The binder covered a long groove between β-strands of a fimbrial protein from Klebsiella pneumoniae, together with the sheet surface beside it.

Target sequence: MNYRTTSCNISTPHSQVTLNRIDKSKLMSLSRGAQTPAEKKIVMNIDCPTSSIGNTVTYWFNPIGGVSTSGDGIVDNMISGATAANNVGIFFKLAGSPVIFYDMDKYNYKITNSSMLSNTISMTADYYRASDNNSDVTLGNVKAMLEVVIQED

Starting minibinder, 69 residues: DDAEEALEAFLERRIAQGMSEEDRERVLALFRRNDDDDGDLPLLYYSPQNNAYFLILLIVANALQPEDQ

Structure prediction before any mutation:
């Protein structure tokens, strides 16, 4: 199957998103996966030319750096070692629902008219604790890297 | 260190799929940053082999103890 060369672009203000600090006691007091006060919004824009009307835009999300995922939307801490947080990862949501990773079929839309040439993907990133056991969760740095792929068919 | 090795392995695969060496270096530079400085441009690249744009995001965070830190 031959694919057309894409003419849509994706943009975001910055490649780095830094979450505000959270105290361990606050993180432990919340249900796992619950929104924390440190949640941040990540806004990405997809902009297409008029020649894209009739085409389908597909997008998907790939955690990178060899990390495992503990469930939908959850990316485990990419780093380890003395300064790294243990059992603390990042929880990604799209419109309030956990992001489904690696799924090329999950997120798509067909551009049927000129009002659909510009689209906004609104994602959030937040802390996730992987254990209910206080001694398992340790303080430190967290890093997660996410590749967002945009394809026009 | 282990994270950087895993990232290098990922990037090696993306190079085989058409990522440029320049973009590989930009991803590594992004990972190695120790600040949240403003003015950074988005890390985007186009893959003709996949007919797709790729956006790389880095999330940085720090969990602290409630009383002393």
């Amino acid at each position: 199957m031959n694919y057309r060369t894409t003419s849509c672009n994706i943009s975001t203000p910055h490649s780095q998103v830094t979450l505000n600090r959270i105290d361990k006691s606050k993180l432990m007091s919340l249900s796992r996966g619950a929104q924390t006060p440190a949640e941040k919004k990540i806004v990405m824009n997809i902009d297409c030319p008029t020649s894209s009307i009739g085409n389908t835009v597909t997008y998907w999300f790939n955690p990178i750096g060899g990390v495992s995922t503990s469930g939908d939307g959850i990316v485990d801490n990419m780093i380890s070692g003395a300064t790294a947080a243990n059992n603390v990862g990042i929880f990604f949501k799209l419109a309030g629902s956990p992001v489904i990773f690696y799924d090329m079929d999950k997120y798509n839309y067909k551009i049927t008219n000129s009002s659909m040439l510009s689209n906004t993907i609104s994602m959030t990133a937040d802390y996730y604790r992987a254990s209910d056991n206080n001694s398992d969760v340790t303080l430190g740095n967290v890093k997660a890297m996410l590749e967002v792929v945009i394809q026009e068919d | 260190d282990d994270a950087e090795e895993a990232l290098e392995a990922f990037l090696e695969r993306r190079i085989a799929q058409g990522m440029s060496e320049e973009d590989r270096e930009r991803v590594l530079a992004l990972f190695r940053r120790n600040d949240d400085d403003d003015g950074d441009l988005p890390l985007l690249y186009y893959s003709p082999q996949n007919n797709a744009y790729f956006l790389i995001l880095l999330i940085v965070a720090n969990a602290l103890q409630p009383e002393d830190q």

The binder's second strand lay in the groove, pairing through its backbone with target S15–L19 and G140–I150, while its helices rested near target I64, M78 and M145. Every structure and binding outcome here was computed, with none determined by experiment. Substitutions were made in the best binder so far, termed the reference. Substituted positions are the binder's, and the residues they contacted are the target's.

Design 1, Y53->L + L55->K, replaced second-strand residues that touched C8 and N9 (Y53) and I10, T12, M44 and V148 (L55). Predicted binding was essentially unchanged. L53 lost a hydrogen bond to N9, and K55 packed only against I10 and T12, but both kept their backbone pairing, which may have mattered more.

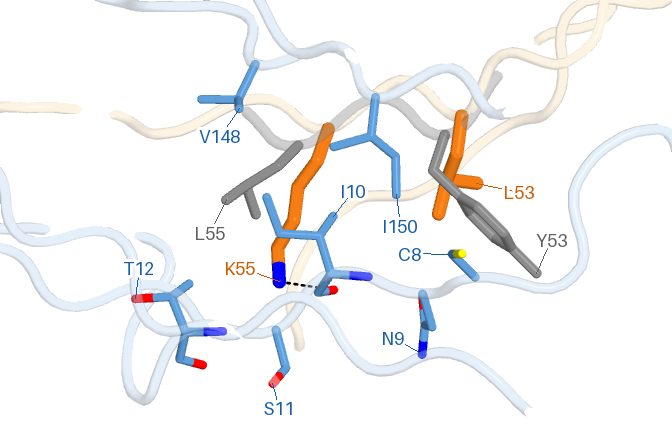
Y53->L + L55->K near target N9, I10 and V148, with old side chains gray, new ones orange and target residues blue. In every panel, a dashed line is a polar contact in that particular model; the text follows the consensus of the predictions, so the two can differ.

Design 2, N51->L + V60->M, altered an asparagine that grazed the target and a valine lying against Q16. Affinity was expected to stay similar. L51 reached R4 and M60 added K143, contacts with polar residues that probably buried little hydrophobic surface.

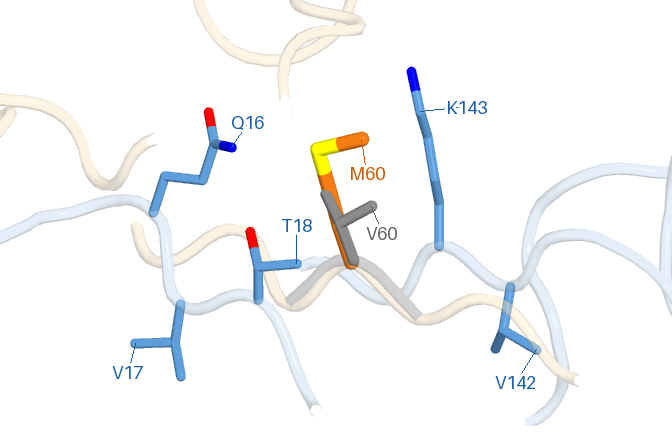
V60->M beside target Q16, T18 and K143.

Design 3 combined N51->R + L58->I + I59->E. Beyond the peripheral N51, L58 had touched Q16, K143 and M145, and I59 had sat among V17, L19, I90, F92 and A125. Predicted binding was far weaker, and no reliable pose emerged. Burying a carboxylate in that nonpolar pocket was the likeliest cause, although it was not isolated.

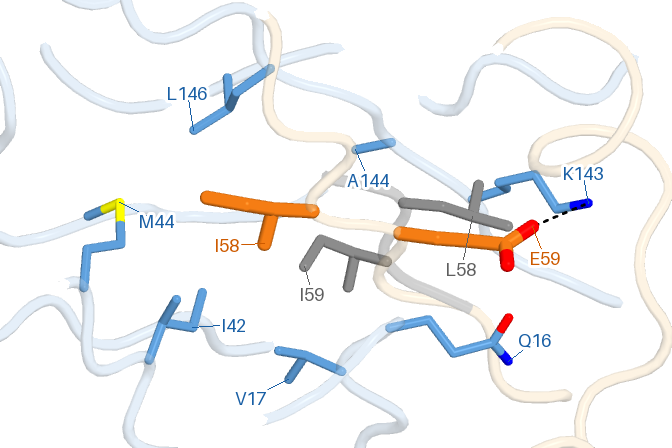
L58->I + I59->E near target V17, I42 and K143.

In design 4, Y46->F + L57->F, the tyrosine had brushed T6 and the leucine had packed against S15. The pair was computed to be favorable and became the reference. F46 settled against T6, while F57 added T12, I42, M44 and V148. The ring at 57 plausibly filled hydrophobic space that leucine had left empty.

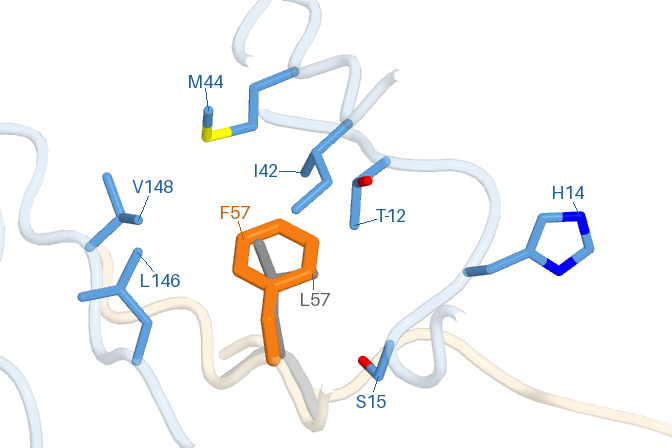
L57->F among target T12, I42, M44 and V148.

Design 5, L7->R + D40->S, changed a first-helix leucine touching M145 and a loop aspartate skirting P13–S15. It was expected to reduce affinity greatly. R7 met M78 instead, S40 hardly engaged, and binder I59 lost target L19 and A125. A charge on the methionine patch may have disturbed the binder's seating.

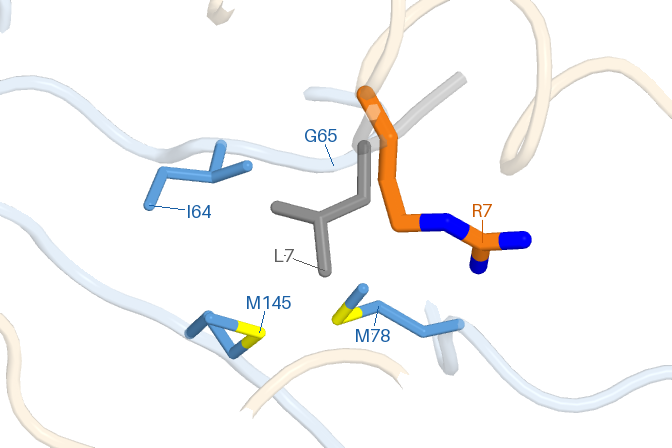
L7->R near target I64, M78 and M145.

Design 6 carried R33->Q + L58->R, at a loop residue grazing Q16 and K143 and a strand residue packed against both. It was computed to be strongly unfavorable. Q33 made no lasting contact, and R58 touched M145 but lost its backbone pairing with S15, suggesting a loosened strand, perhaps through repulsion from target K143.

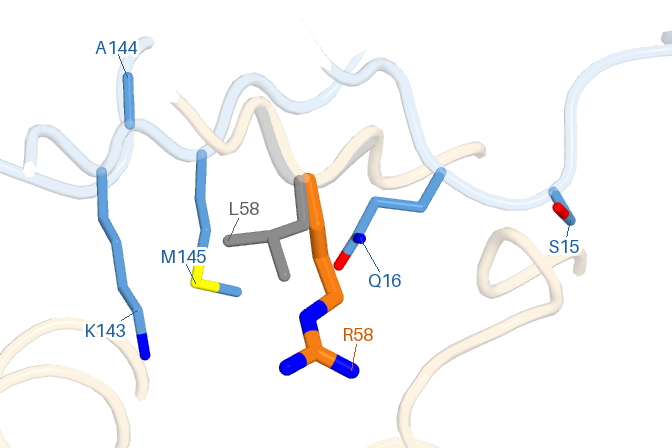
L58->R near target S15, K143 and M145.

Design 7, A3->N + L58->S, replaced a helix alanine on M78 and the same leucine against Q16 and K143. Predicted binding was much weaker, and the binder could not be placed with confidence. Serine offered less nonpolar surface and lower strand propensity, a possible explanation, though binder N3 could also have contributed.

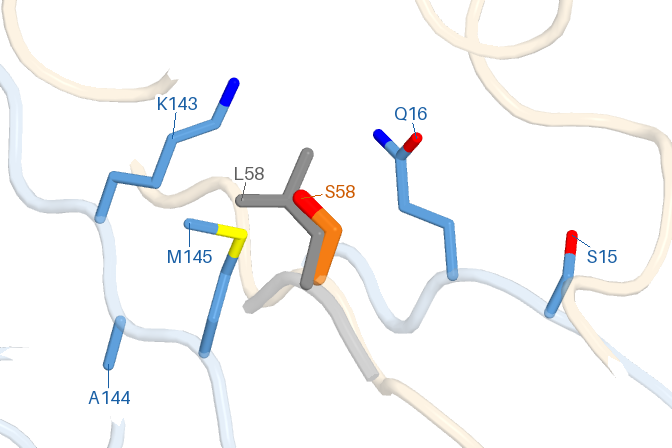
L58->S near target Q16, K143 and M145.

Design 8 introduced F31->W + Y53->R + L64->Y. F31 in the second helix had touched M78 and M145, Y53 had touched T6 and I10, and L64 had touched L139. The set was computed to be neutral. W31 added I79, R53 hydrogen-bonded to T6 and N9, and Y64 moved to R21–K24, but these contacts brought no evident net benefit.

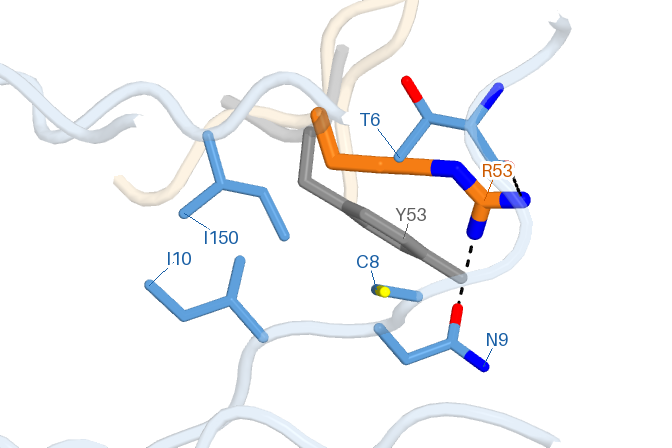
Y53->R beside target T6, N9 and I150.

Design 9 made Y53->S + F54->H + A63->F along the second strand. Y53 had contacted T6 and I10, F54 had lain on E147 and V149, and A63 had scarcely reached the target. The combination was expected to enhance affinity and was carried forward. S53 kept its backbone pairing, H54 hydrogen-bonded to E147, and F63 entered a pocket including I22, L27, V88, Y127 and V137. Burial of that ring was probably the main gain, possibly helped by the histidine.

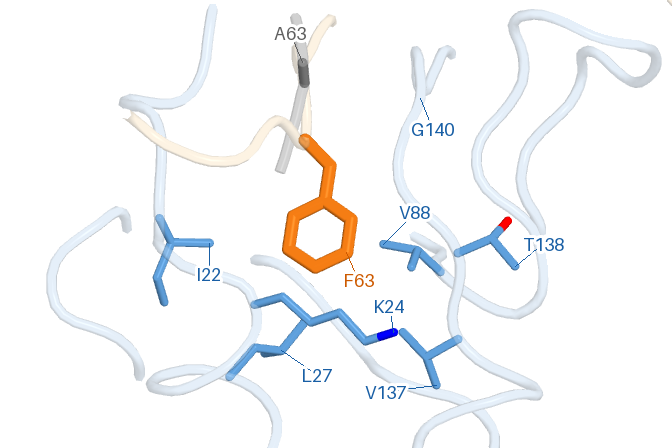
A63->F among target I22, L27, V88 and V137.

In design 10, L43->M + F46->Y + L58->I, the original residues had respectively bonded to S15 through the backbone, touched T5 and T6, and packed against Q16 and K143. Predicted binding stayed about level. M43 kept its bond, Y46 kept T6, and I58 traded K143 for M145 with its pairing intact. A similarly sized aliphatic residue apparently sufficed at 58, which further implicated I59->E in design 3.

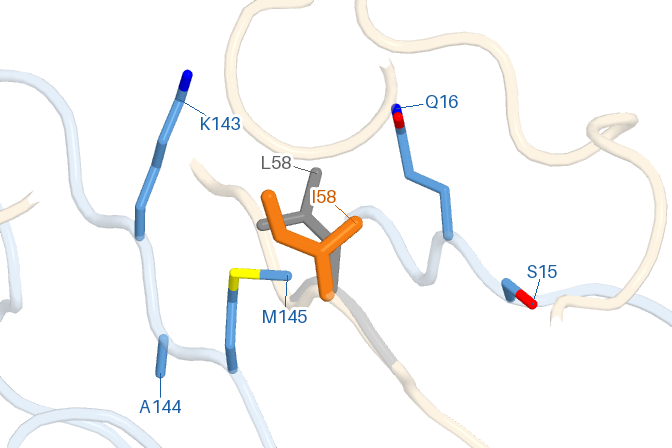
L58->I beside target Q16, K143 and M145.

Design 11, N51->D + V60->L + Q65->K, changed the loosely engaged N51, the valine on Q16, and a loop glutamine contacting R21 and L139. It was computed to be unfavorable. D51 paired with the E152 backbone, L60 shifted to K143, and K65 lay against R21. Like charges brought together at either end of the strand may have been responsible.

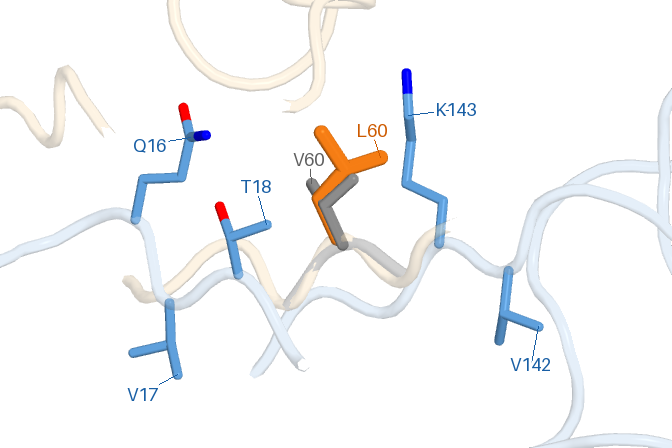
V60->L near target Q16, T18 and K143.

Design 12 comprised F46->V + I59->M + F63->Y. F46 had touched T5 and T6, while I59 and F63 had filled the pockets around F92 and V88. Predicted binding was weaker. V46 disengaged, M59 lost I90 while gaining I42, and Y63 lost several neighbors, including Y127 and V137. The pockets may have fitted a flexible chain or an added hydroxyl less well.

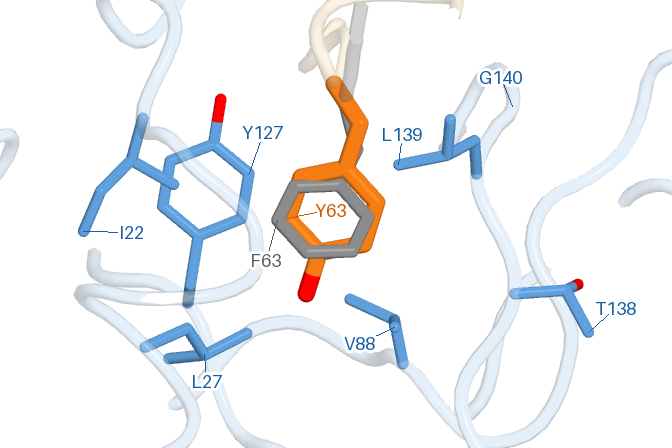
F63->Y among target I22, L27, V88 and Y127.

Design 13, L44->K + N51->E + L58->F, replaced a first-strand leucine on I10, the peripheral asparagine, and the leucine on Q16 and K143. It was expected to reduce affinity sharply. K44 exchanged its packing for a hydrogen bond to N9, E51 touched T5, and F58 added A144 and M145. Lost cover over target I10 may have mattered, but the contacts did not explain so large a drop.

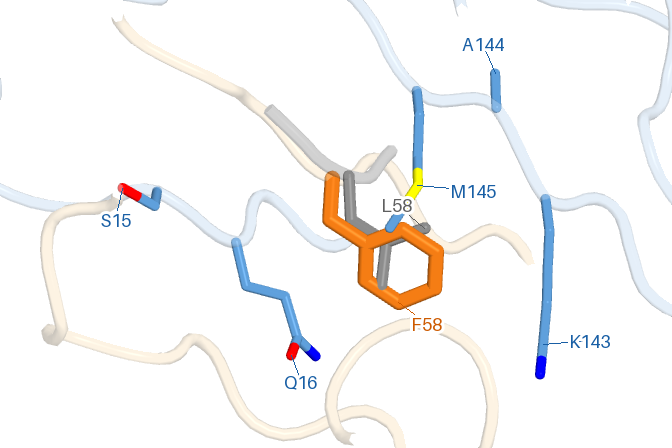
L58->F beside target Q16, A144 and M145.

In design 14, A3->M + N51->Q + F57->D, A3 had touched M78 and I79, N51 had made only glancing contacts, and F57 had reached I42, M44 and V148. The set was computed to be highly unfavorable, with no dependable pose. An aspartate facing the groove's hydrophobic floor was the most plausible cause.

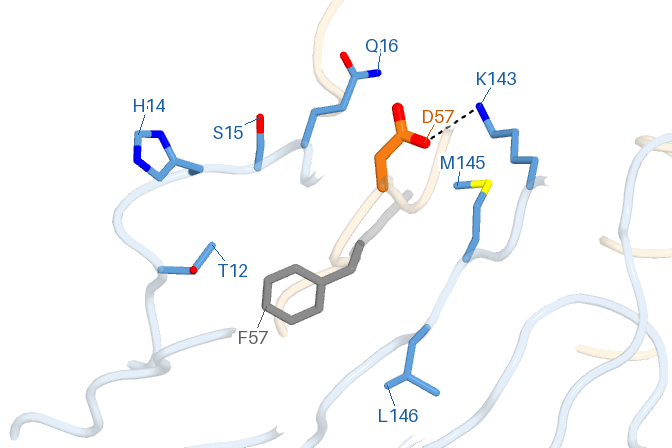
F57->D near target T12, S15 and L146.

Design 15 combined R14->K + A52->V + A61->Q. R14 had formed a salt bridge with E147, A52 had touched Q151, and A61 had fitted against L19, Y127 and V142. Predicted binding was far weaker. K14 preserved the bridge and V52 only grazed the target, while Q61 paired with V17 rather than V142. Glutamine was probably too large for the site and displaced the strand.

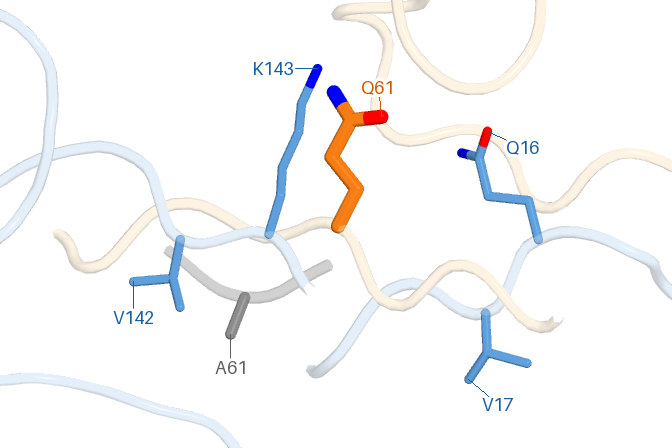
A61->Q near target V17, V142 and K143, with the old binder overlaid on the new pose.

Design 16, P42->Q + L43->Y + F57->R, changed a loop proline on T12, a leucine whose backbone bonded to S15, and the ring against I42, M44 and V148. It was expected to reduce affinity severely. Q42 and Y43 made no persistent contacts, and R57 kept its backbone pairing but packed only against T12. As with aspartate, a charged residue seemed unable to replace the buried ring.

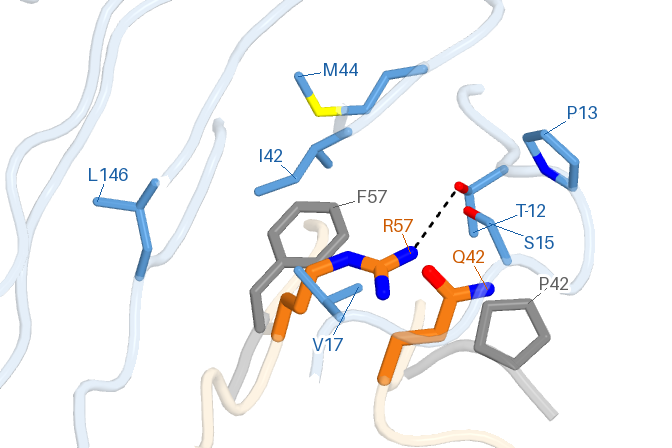
P42->Q + F57->R near target T12, S15, I42 and M44.

Design 17 introduced F31->G + D35->P + L55->A. F31 had covered M78, I79, K143 and M145, the D35 backbone had bonded to Q16, and L55 had touched I10, T12, M44 and I150. Predicted binding was stronger, and this became the reference. G31 and A55 kept only backbone bonds, and P35 barely engaged. Elsewhere, binder A3 and N34 gained backbone hydrogen bonds to target M78 and Q16. Proline may have organized the loop, but the contacts did not clearly account for the gain.

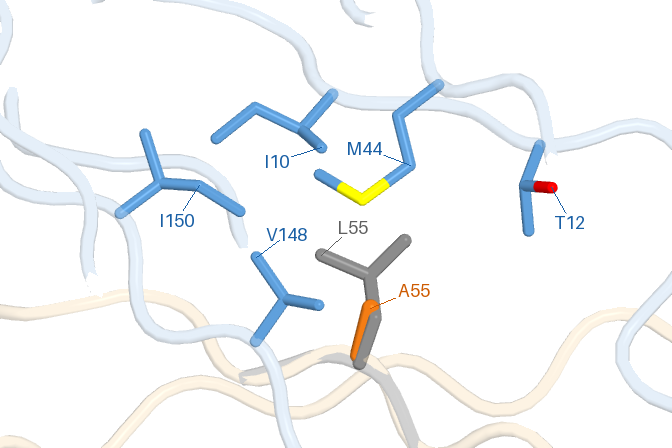
L55->A near target I10, T12, M44 and I150.

Design 17 was the best overall, with predicted binding far stronger than at the start and a confidently modelled interface. It carried F31->G + D35->P + Y46->F + Y53->S + F54->H + L55->A + L57->F + A63->F.

Final sequence: DDAEEALEAFLERRIAQGMSEEDRERVLALGRRNPDDDGDLPLLYFSPQNNASHAIFLIVANFLQPEDQ

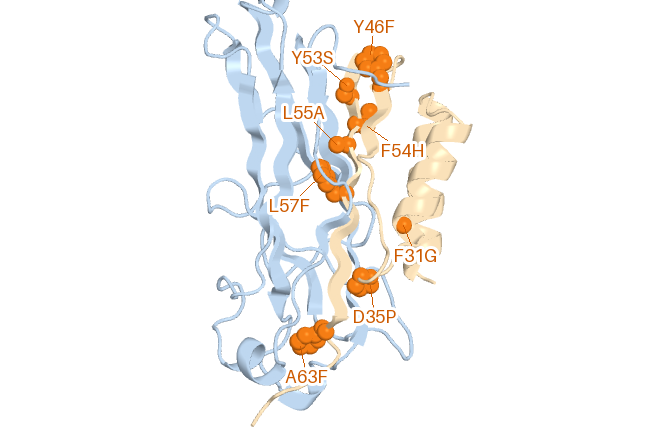
The final complex, with the target pale blue, the binder pale orange and side chains differing from the start as orange spheres.

Although substitutions were always tested in groups, the predictions consistently favored a strand paired along both edges of the groove, with alternating nonpolar side chains facing inward. On the binder, these were phenylalanine at 57, isoleucine at 59, a small alanine at 61 and phenylalanine at 63. Leucine or isoleucine suited position 58. Beside the groove, the favored design kept binder L7 on target M145 and placed binder R14, Y45 and H54 as polar partners of target E147. Binder positions 31, 53 and 55 did not need large hydrophobic side chains. The predictions disfavored combinations with charge at binder positions 7, 57 or 59, glutamine at 61, or arginine, serine or phenylalanine at 58, and gave little reward for extra contacts around the rim.